User: What chemical problem does this site on the DUF6641 family protein from Terasakiella pose for a nanobody?

Target: MMMTYLEKLKLEKEQKMNNQSPFERAKTKLLVNLDKQLKAAEAMVKGEKHLVERFAFVKADDGSKVKTLVKRPVRKWYWRDATGLVRFAVRVRNKRLELAAGKTDIVVGDDKELPAAIGVVMDAVKAGELDEPIRLTV

Starting nanobody: EVQLQASGGGLVQAGGSLRLSCAASRSISSFFSVGWYRQAPGKQRELVASIYPRGDIIYPDSVKGRFAISRDNAENTVYLQMNSLKPEDTAVYYCNTRLDFYQQFWGQGTQVTVSS

Computed backbone of the complex, before any changes:
Amino acid sequence: MMMTYLEKLKLEKEQKMNNQSPFERAKTKLLVNLDKQLKAAEAMVKGEKHLVERFAFVKADDGSKVKTLVKRPVRKWYWRDATGLVRFAVRVRNKRLELAAGKTDIVVGDDKELPAAIGVVMDAVKAGELDEPIRLTV
Amino acid sequence: EVQLQASGGGLVQAGGSLRLSCAASRSISSFFSVGWYRQAPGKQRELVASIYPRGDIIYPDSVKGRFAISRDNAENTVYLQMNSLKPEDTAVYYCNTRLDFYQQFWGQGTQVTVSS
């Protein structure tokens, strides 16, 4: 039995351009965010600021708030702990990701080491080494 | 578990050179990083040099151009060549490895004293 043109049209429906699973979207978003952290760390080492574009509500002349594209610092995933060592924590949905059971914080040491350390984390994500922790977030 | 044995420290005149060695109890080729830190009395421990995967080498400005880190994977040894030494380089030098994201190990340190 031959399908009508309408039935064939349903069966041949165009695939969406973005066929990523929830896991694949989370992994892609993590790599984008890690790249932002890398660029922020590289700028910091050079004594520079790294700003990203984001929307914010800014008061217009008439007193209304208008959604405006502004440049803001990246929210840092790295800090100096009480012992003076730099720490880095991978975040998904604003929560620290456990890269091993019960462990979130990477002790990097010196702030000049941050770009290299973030690079290793990005390589680990690309190689699939963090897939299980990422899956647990979706 | 990694044991680190640092050696090669000593007393040297300003402008002189020393080579520090750090022998690891296991292969260093797969470490997250290897490096040297130093601590002078009354100061915080500070980075001297580190090697990351794919050959990234990091030096602070205070030693860049004077110190060179290298490693010999066949001998499981990390080296620090220190040239043009200054009295402010006087410190205990510690080797350090990071096995993975969370595990790191420190050697016992070796004293370097630079006299004027």
């Amino acid at each position: 039995m031959m399908m009508t043109y309408l039935e064939k049209l349903k069966l041949e429906k165009e695939q969406k351009m973005n066929n990523q699973s929830p896991f694949e979207r989370a992994k892609t978003k993590l790599l984008v965010n890690l790249d932002k952290q890398l660029k922020a760390a590289e700028a910091m080492v050079k004594g520079e600021k790294h700003l990203v574009e984001r929307f914010a509500f800014v008061k217009a002349d008439d007193g209304s708030k208008v959604k405006t594209l502004v440049k803001r610092p990246v929210r840092k995933w790295y800090w100096r702990d009480a012992t003076g060592l730099v720490r880095f924590a991978v975040r998904v949905r604003n929560k620290r990701l456990e890269l091993a059971a019960g462990k979130t914080d990477i002790v990097v040491g010196d702030d000049k080491e941050l770009p290299a350390a973030i690079g290793v984390v990005m390589d680990a994500v690309k190689a699939g080494e963090l897939d299980e922790p990422i899956r647990l977030t979706v | 578990e990694v044991q680190l044995q640092a050696s090669g420290g000593g007393l040297v005149q300003a402008g002189g050179s020393l080579r520090l060695s750090c022998a690891a109890s296991r292969s260093i080729s797969s470490f997250f990083s290897v490096g040297w830190y130093r601590q002078a009395p009354g100061k915080q421990r500070e980075l001297v040099a580190s090697i990351y995967p794919r050959g990234d080498i990091i030096y602070p400005d205070s030693v860049k151009g004077r110190f060179a880190i290298s490693r010999d994977n066949a001998e499981n040894t990390v080296y620090l060549q220190m040239n043009s030494l200054k009295p402010e380089d006087t410190a205990v030098y510690y080797c350090n490895t990071r096995l993975d994201f969370y595990q790191q190990f420190w050697g016992q340190g070796t004293q370097v004293t630079v006299s004027s």

Reply: The site combines a helix, a strand and neighboring loops, with charges set among nonpolar side chains. A binder must cover the greasy surface while giving partners to any charges and backbone groups it buries. The target helix, for example, places A116, A117 and V120 between the acidic E113 and D123.

Every structure and outcome here comes from computation, not measurement. Numbering is sequential along each chain, with no antibody scheme, and each variant is compared with the reference, the best design so far.

User: What happens with S50→T in the binder's CDR2?

Reply: It ranks worse. Threonine keeps serine's hydrogen bond to target E113, and binder I58 gains contact with that glutamate. The contacts don't explain the decline, though the added methyl may fit awkwardly. S50 stays.

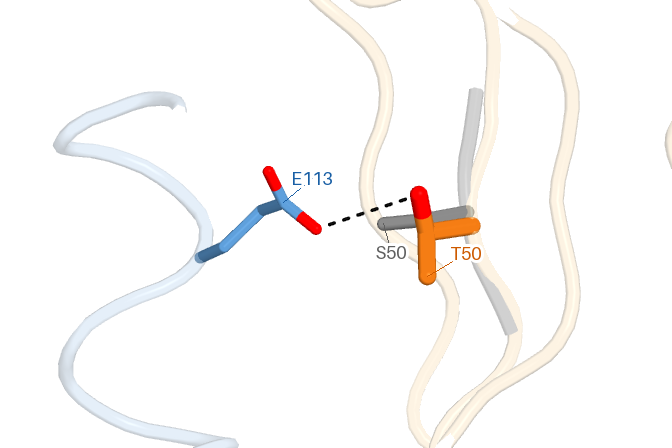
S50→T beside target E113, with the old side chain gray, the new one orange and target residues blue. Here and below, any dashes link polar atoms that lie close in one sampled model; the text counts only contacts that most of the models share.

User: How about F32→L in CDR1 with Y52→S in CDR2?

Reply: Predicted affinity is far lower, and no reliable pose emerges. In the reference, F32 rests on target A117 and V120, while Y52 hydrogen-bonds to E113 and lies against E113, A116 and A117. Shrinking both rings probably uncovers the helix, but their separate effects are unknown.

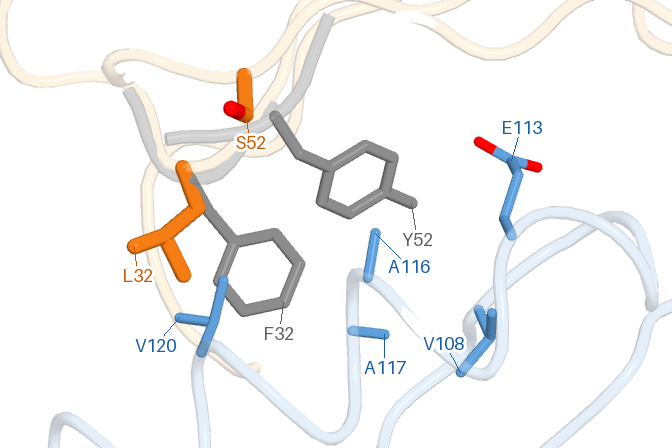
F32→L and Y52→S overlaid on the reference pose, near target E113, A116, A117 and V120.

User: And R54→S with D56→E, both in CDR2?

Reply: By the model, this variant is much less likely to bind, and its placement is uncertain. Serine cannot reproduce R54's salt bridge to target D123, while D56 only grazes target A116 in the reference. The arginine is the likelier cause, but the pair cannot establish that.

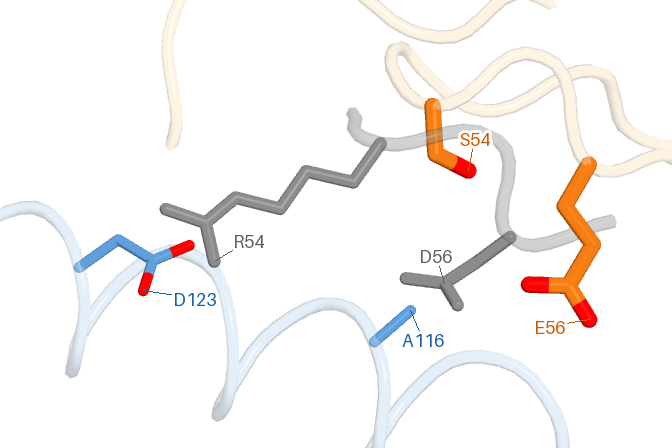
R54→S and D56→E with target A116 and D123.

User: What does R54→S do alone?

Reply: It also ranks far worse, with no dependable pose. This swap is therefore enough to do the damage, presumably because a short, neutral side chain leaves target D123 without its charged partner.

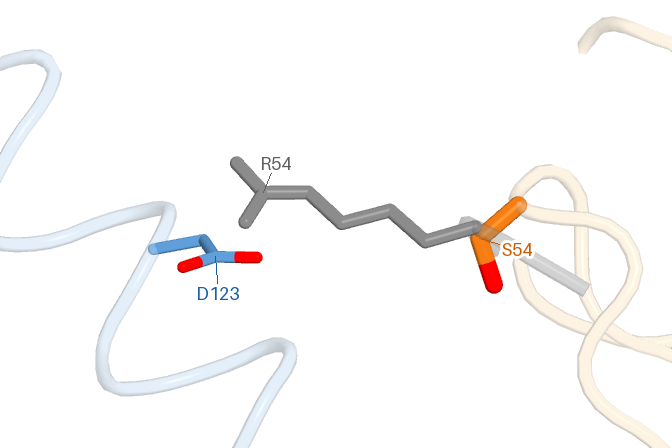
R54→S overlaid on the reference pose, near target D123.

User: What about Y52→N?

Reply: The modelled interaction gets much weaker, and the binder has no clear position. Asparagine can form hydrogen bonds, but it probably lacks the reach to target E113 and the broad face that tyrosine lays over A116 and A117.

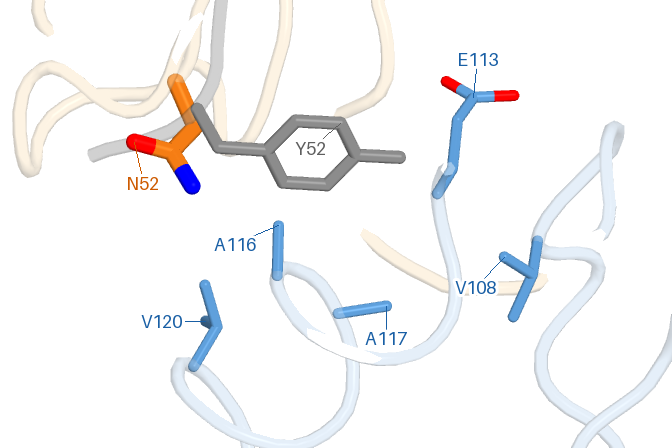
Y52→N overlaid on the reference pose, near target E113, A116 and A117.

User: Suppose Y52→P comes with D56→K?

Reply: That ranks far worse, leaving the complex poorly defined. Proline removes the ring and hydroxyl that meet the target helix and may distort CDR2. Lysine reverses a charge at the edge of the interface near target A116, though its own effect cannot be separated out.

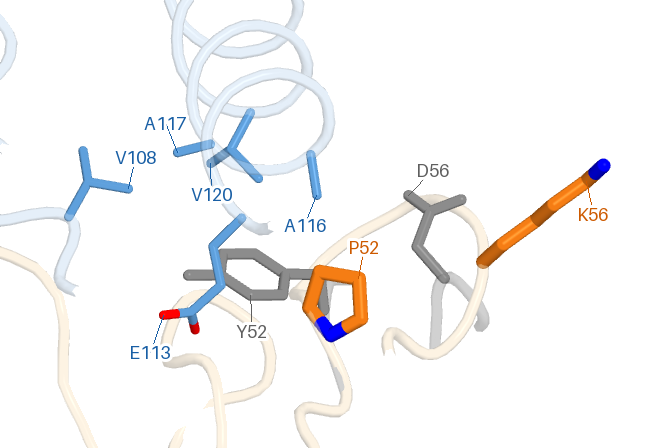
Y52→P and D56→K overlaid on the reference pose, near target E113, A116 and A117.

User: How does Y52→L with R54→T fare?

Reply: Predicted affinity drops sharply, with no trustworthy pose. Leucine stays hydrophobic but cannot hydrogen-bond to target E113, and threonine has no charge to offer D123. Either loss could account for the result.

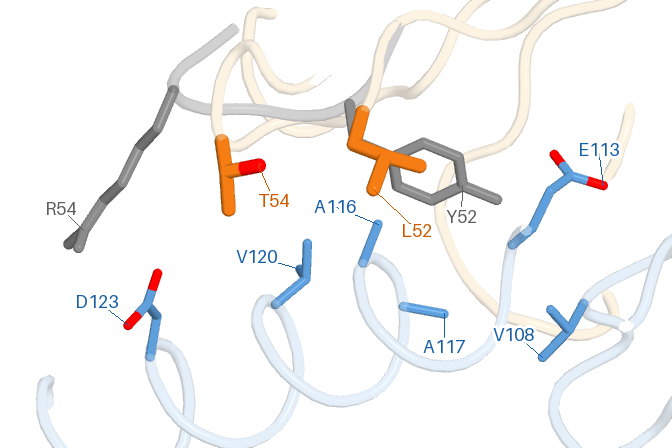
Y52→L and R54→T overlaid on the reference pose, near target E113 and D123.

User: And R54→P?

Reply: The variant is far less likely to bind, by the model, which finds no convincing arrangement. Proline may strain the loop, but serine ranks far worse here too, so the missing salt bridge to target D123 is the simpler explanation.

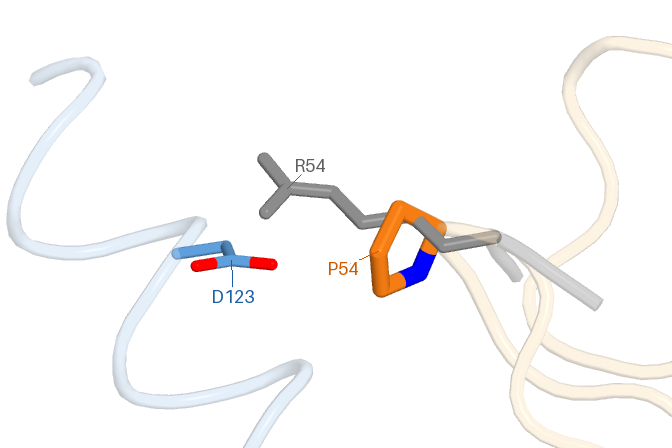
R54→P with target D123.

User: In CDR3, what comes of F101→N with Y102→F?

Reply: The modelled interaction weakens greatly, and the pose becomes unreliable. Reference F101 sits among target L99, I106, V121 and A124, a nonpolar patch that should suit asparagine poorly. Y102 hydrogen-bonds to the backbone of target L99 and K103, and phenylalanine lacks its hydroxyl. Both swaps may contribute.

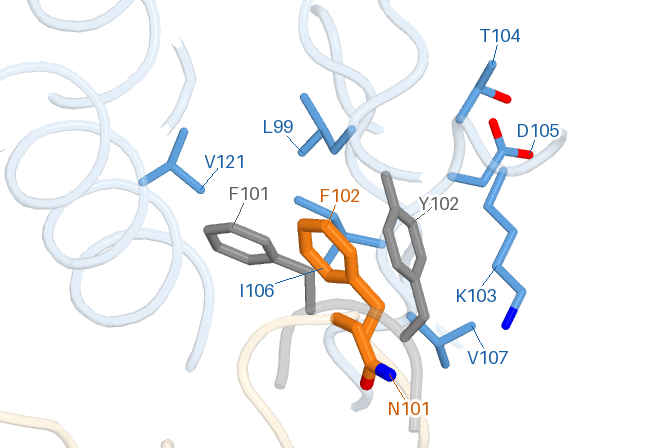
F101→N and Y102→F overlaid on the reference pose, near target L99, K103, I106 and V121.

User: What about P53→Q in CDR2?

Reply: It ranks better and becomes the reference. Glutamine touches target V120 just as proline does, but neighboring binder R54 now also settles against G119, V120 and D123. Removing proline's backbone constraint may let the loop bring that arginine closer to the helix.

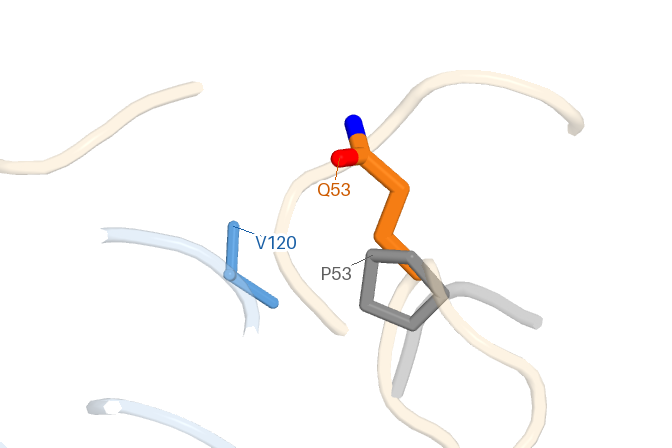
P53→Q with target V120.

User: How does Y52→H with R98→Y in CDR3 compare?

Reply: Predicted affinity is much lower, and the binder cannot be placed with confidence. Histidine is shorter than tyrosine and may miss target E113. Reference R98 hydrogen-bonds to the backbone of target V107, a contact that a rigid ring may not reproduce. Neither swap is isolated, so the reference keeps Q53 and takes neither.

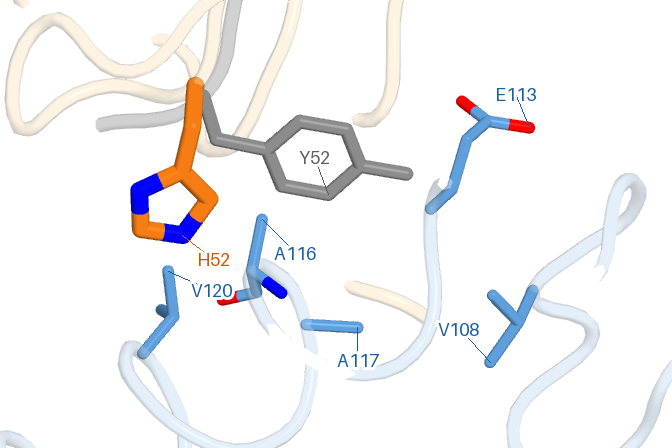
Y52→H overlaid on the reference pose, near target E113, A116 and A117.

User: And Y59→M in CDR2?

Reply: It ranks far worse. Both side chains merely brush target K112, and binder I58 even gains contact with A116, so the contacts don't account for the drop. Tyrosine may support the nanobody's own structure, but that is conjecture.

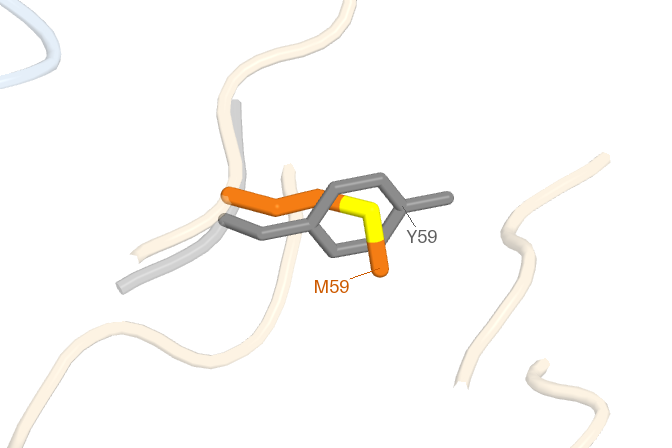
Y59→M, with no target residue close enough to be drawn.

User: What does Y102→K do?

Reply: The modelled interaction gets much weaker. Lysine still touches target L99, A100 and K103 and keeps the hydrogen bond to K103's backbone. It loses the bond to L99's backbone and the contacts with T104 and D105. A flexible, charged chain probably covers this loop less well than a flat ring.

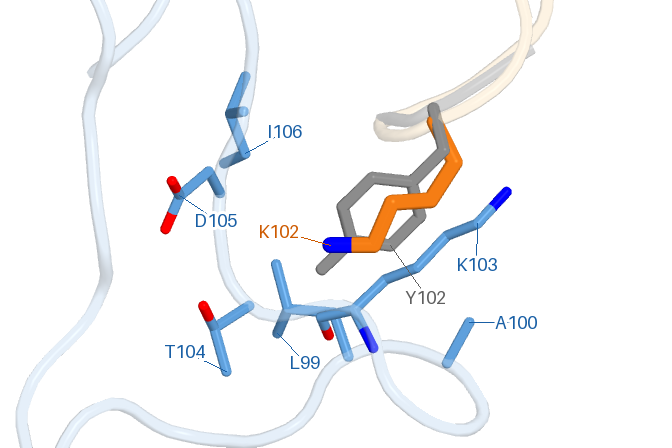
Y102→K with target L99, A100, K103, T104 and D105.

User: How about F32→I with Q53→I?

Reply: By the model, this variant is more likely to bind, and it becomes the reference. I32 keeps contact with target V120 but gives up A117, while I53 only skims V120. Binder R54 gains a hydrogen bond to the backbone of G119, and F101 now reaches V120.

Meanwhile, binder I58 leaves target E113, and Y102 loses its D105 contact and its bond to L99's backbone, so that bond appears dispensable. The gain may come from a closer fit around V120, although neither swap can be credited alone.

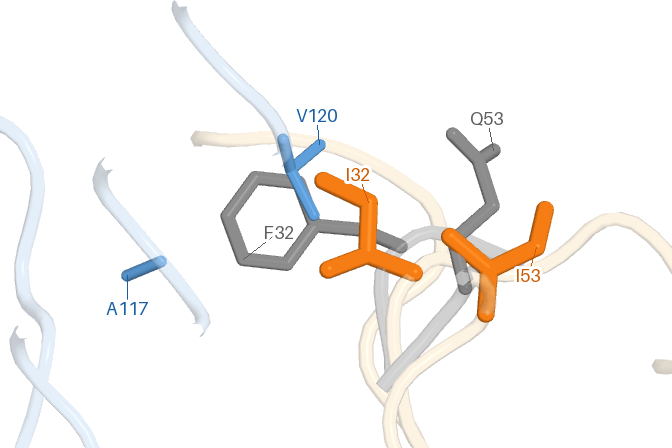
F32→I and Q53→I with target A117 and V120.

User: What happens with I58→E in CDR2 and R98→A?

Reply: It ranks far worse, with no credible pose, and the reference stands. I58 lies against target K112, where glutamate could pair with the lysine but might be repelled by nearby D110 and E113. Alanine cannot replace R98's hydrogen bonds to the backbone of target V107 and V108. Either change could be responsible.

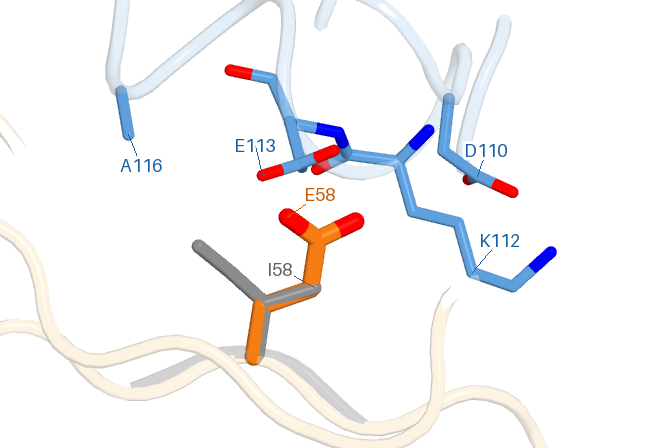
I58→E overlaid on the reference pose, near target D110, K112, E113 and A116.

User: Which design comes out best overall?

Reply: The one carrying F32→I and P53→I, the latter reached by way of glutamine. It ranks far better than the start, and its interface is predicted with confidence.

Final nanobody: EVQLQASGGGLVQAGGSLRLSCAASRSISSFISVGWYRQAPGKQRELVASIYIRGDIIYPDSVKGRFAISRDNAENTVYLQMNSLKPEDTAVYYCNTRLDFYQQFWGQGTQVTVSS

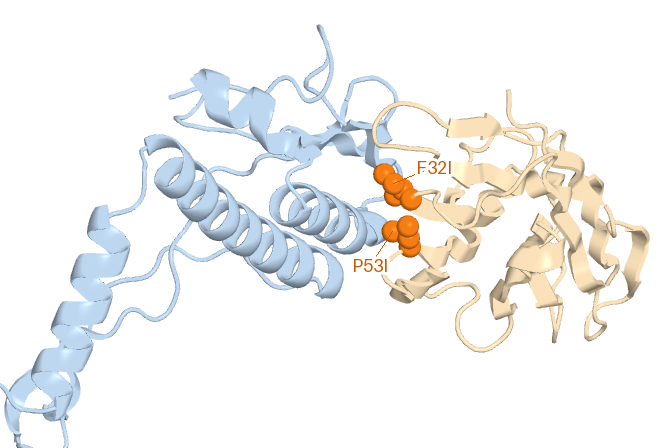
The final complex, with the target pale blue, the binder pale orange and side chains that differ from the start as orange spheres.

User: So what does this target want from a binder?

Reply: The predictions favor a long, positive side chain at binder position 54 to pair with target D123, and tyrosine at 52 to cover A116 and A117 while hydrogen-bonding to E113. Binder Y37 and S50 also bond to that glutamate, with serine preferred over threonine. Tyrosine at 102 suits the target loop from L99 to K103. Each of these preferences, apart from Y37, has support from a single swap.

Binder F101 covers the nonpolar patch of I106, V120, V121 and A124, R98 bonds to the strand backbone, and I58 rests on K112. All look worth keeping, though they change only in paired swaps. The room for improvement appears near target V120, where isoleucines at 32 and 53 work together and glutamine at 53 outranks proline.

The predictions argue against shortening Y52, neutralizing R54 or putting lysine at 102. They also favor keeping Y59, despite how little of the target it touches.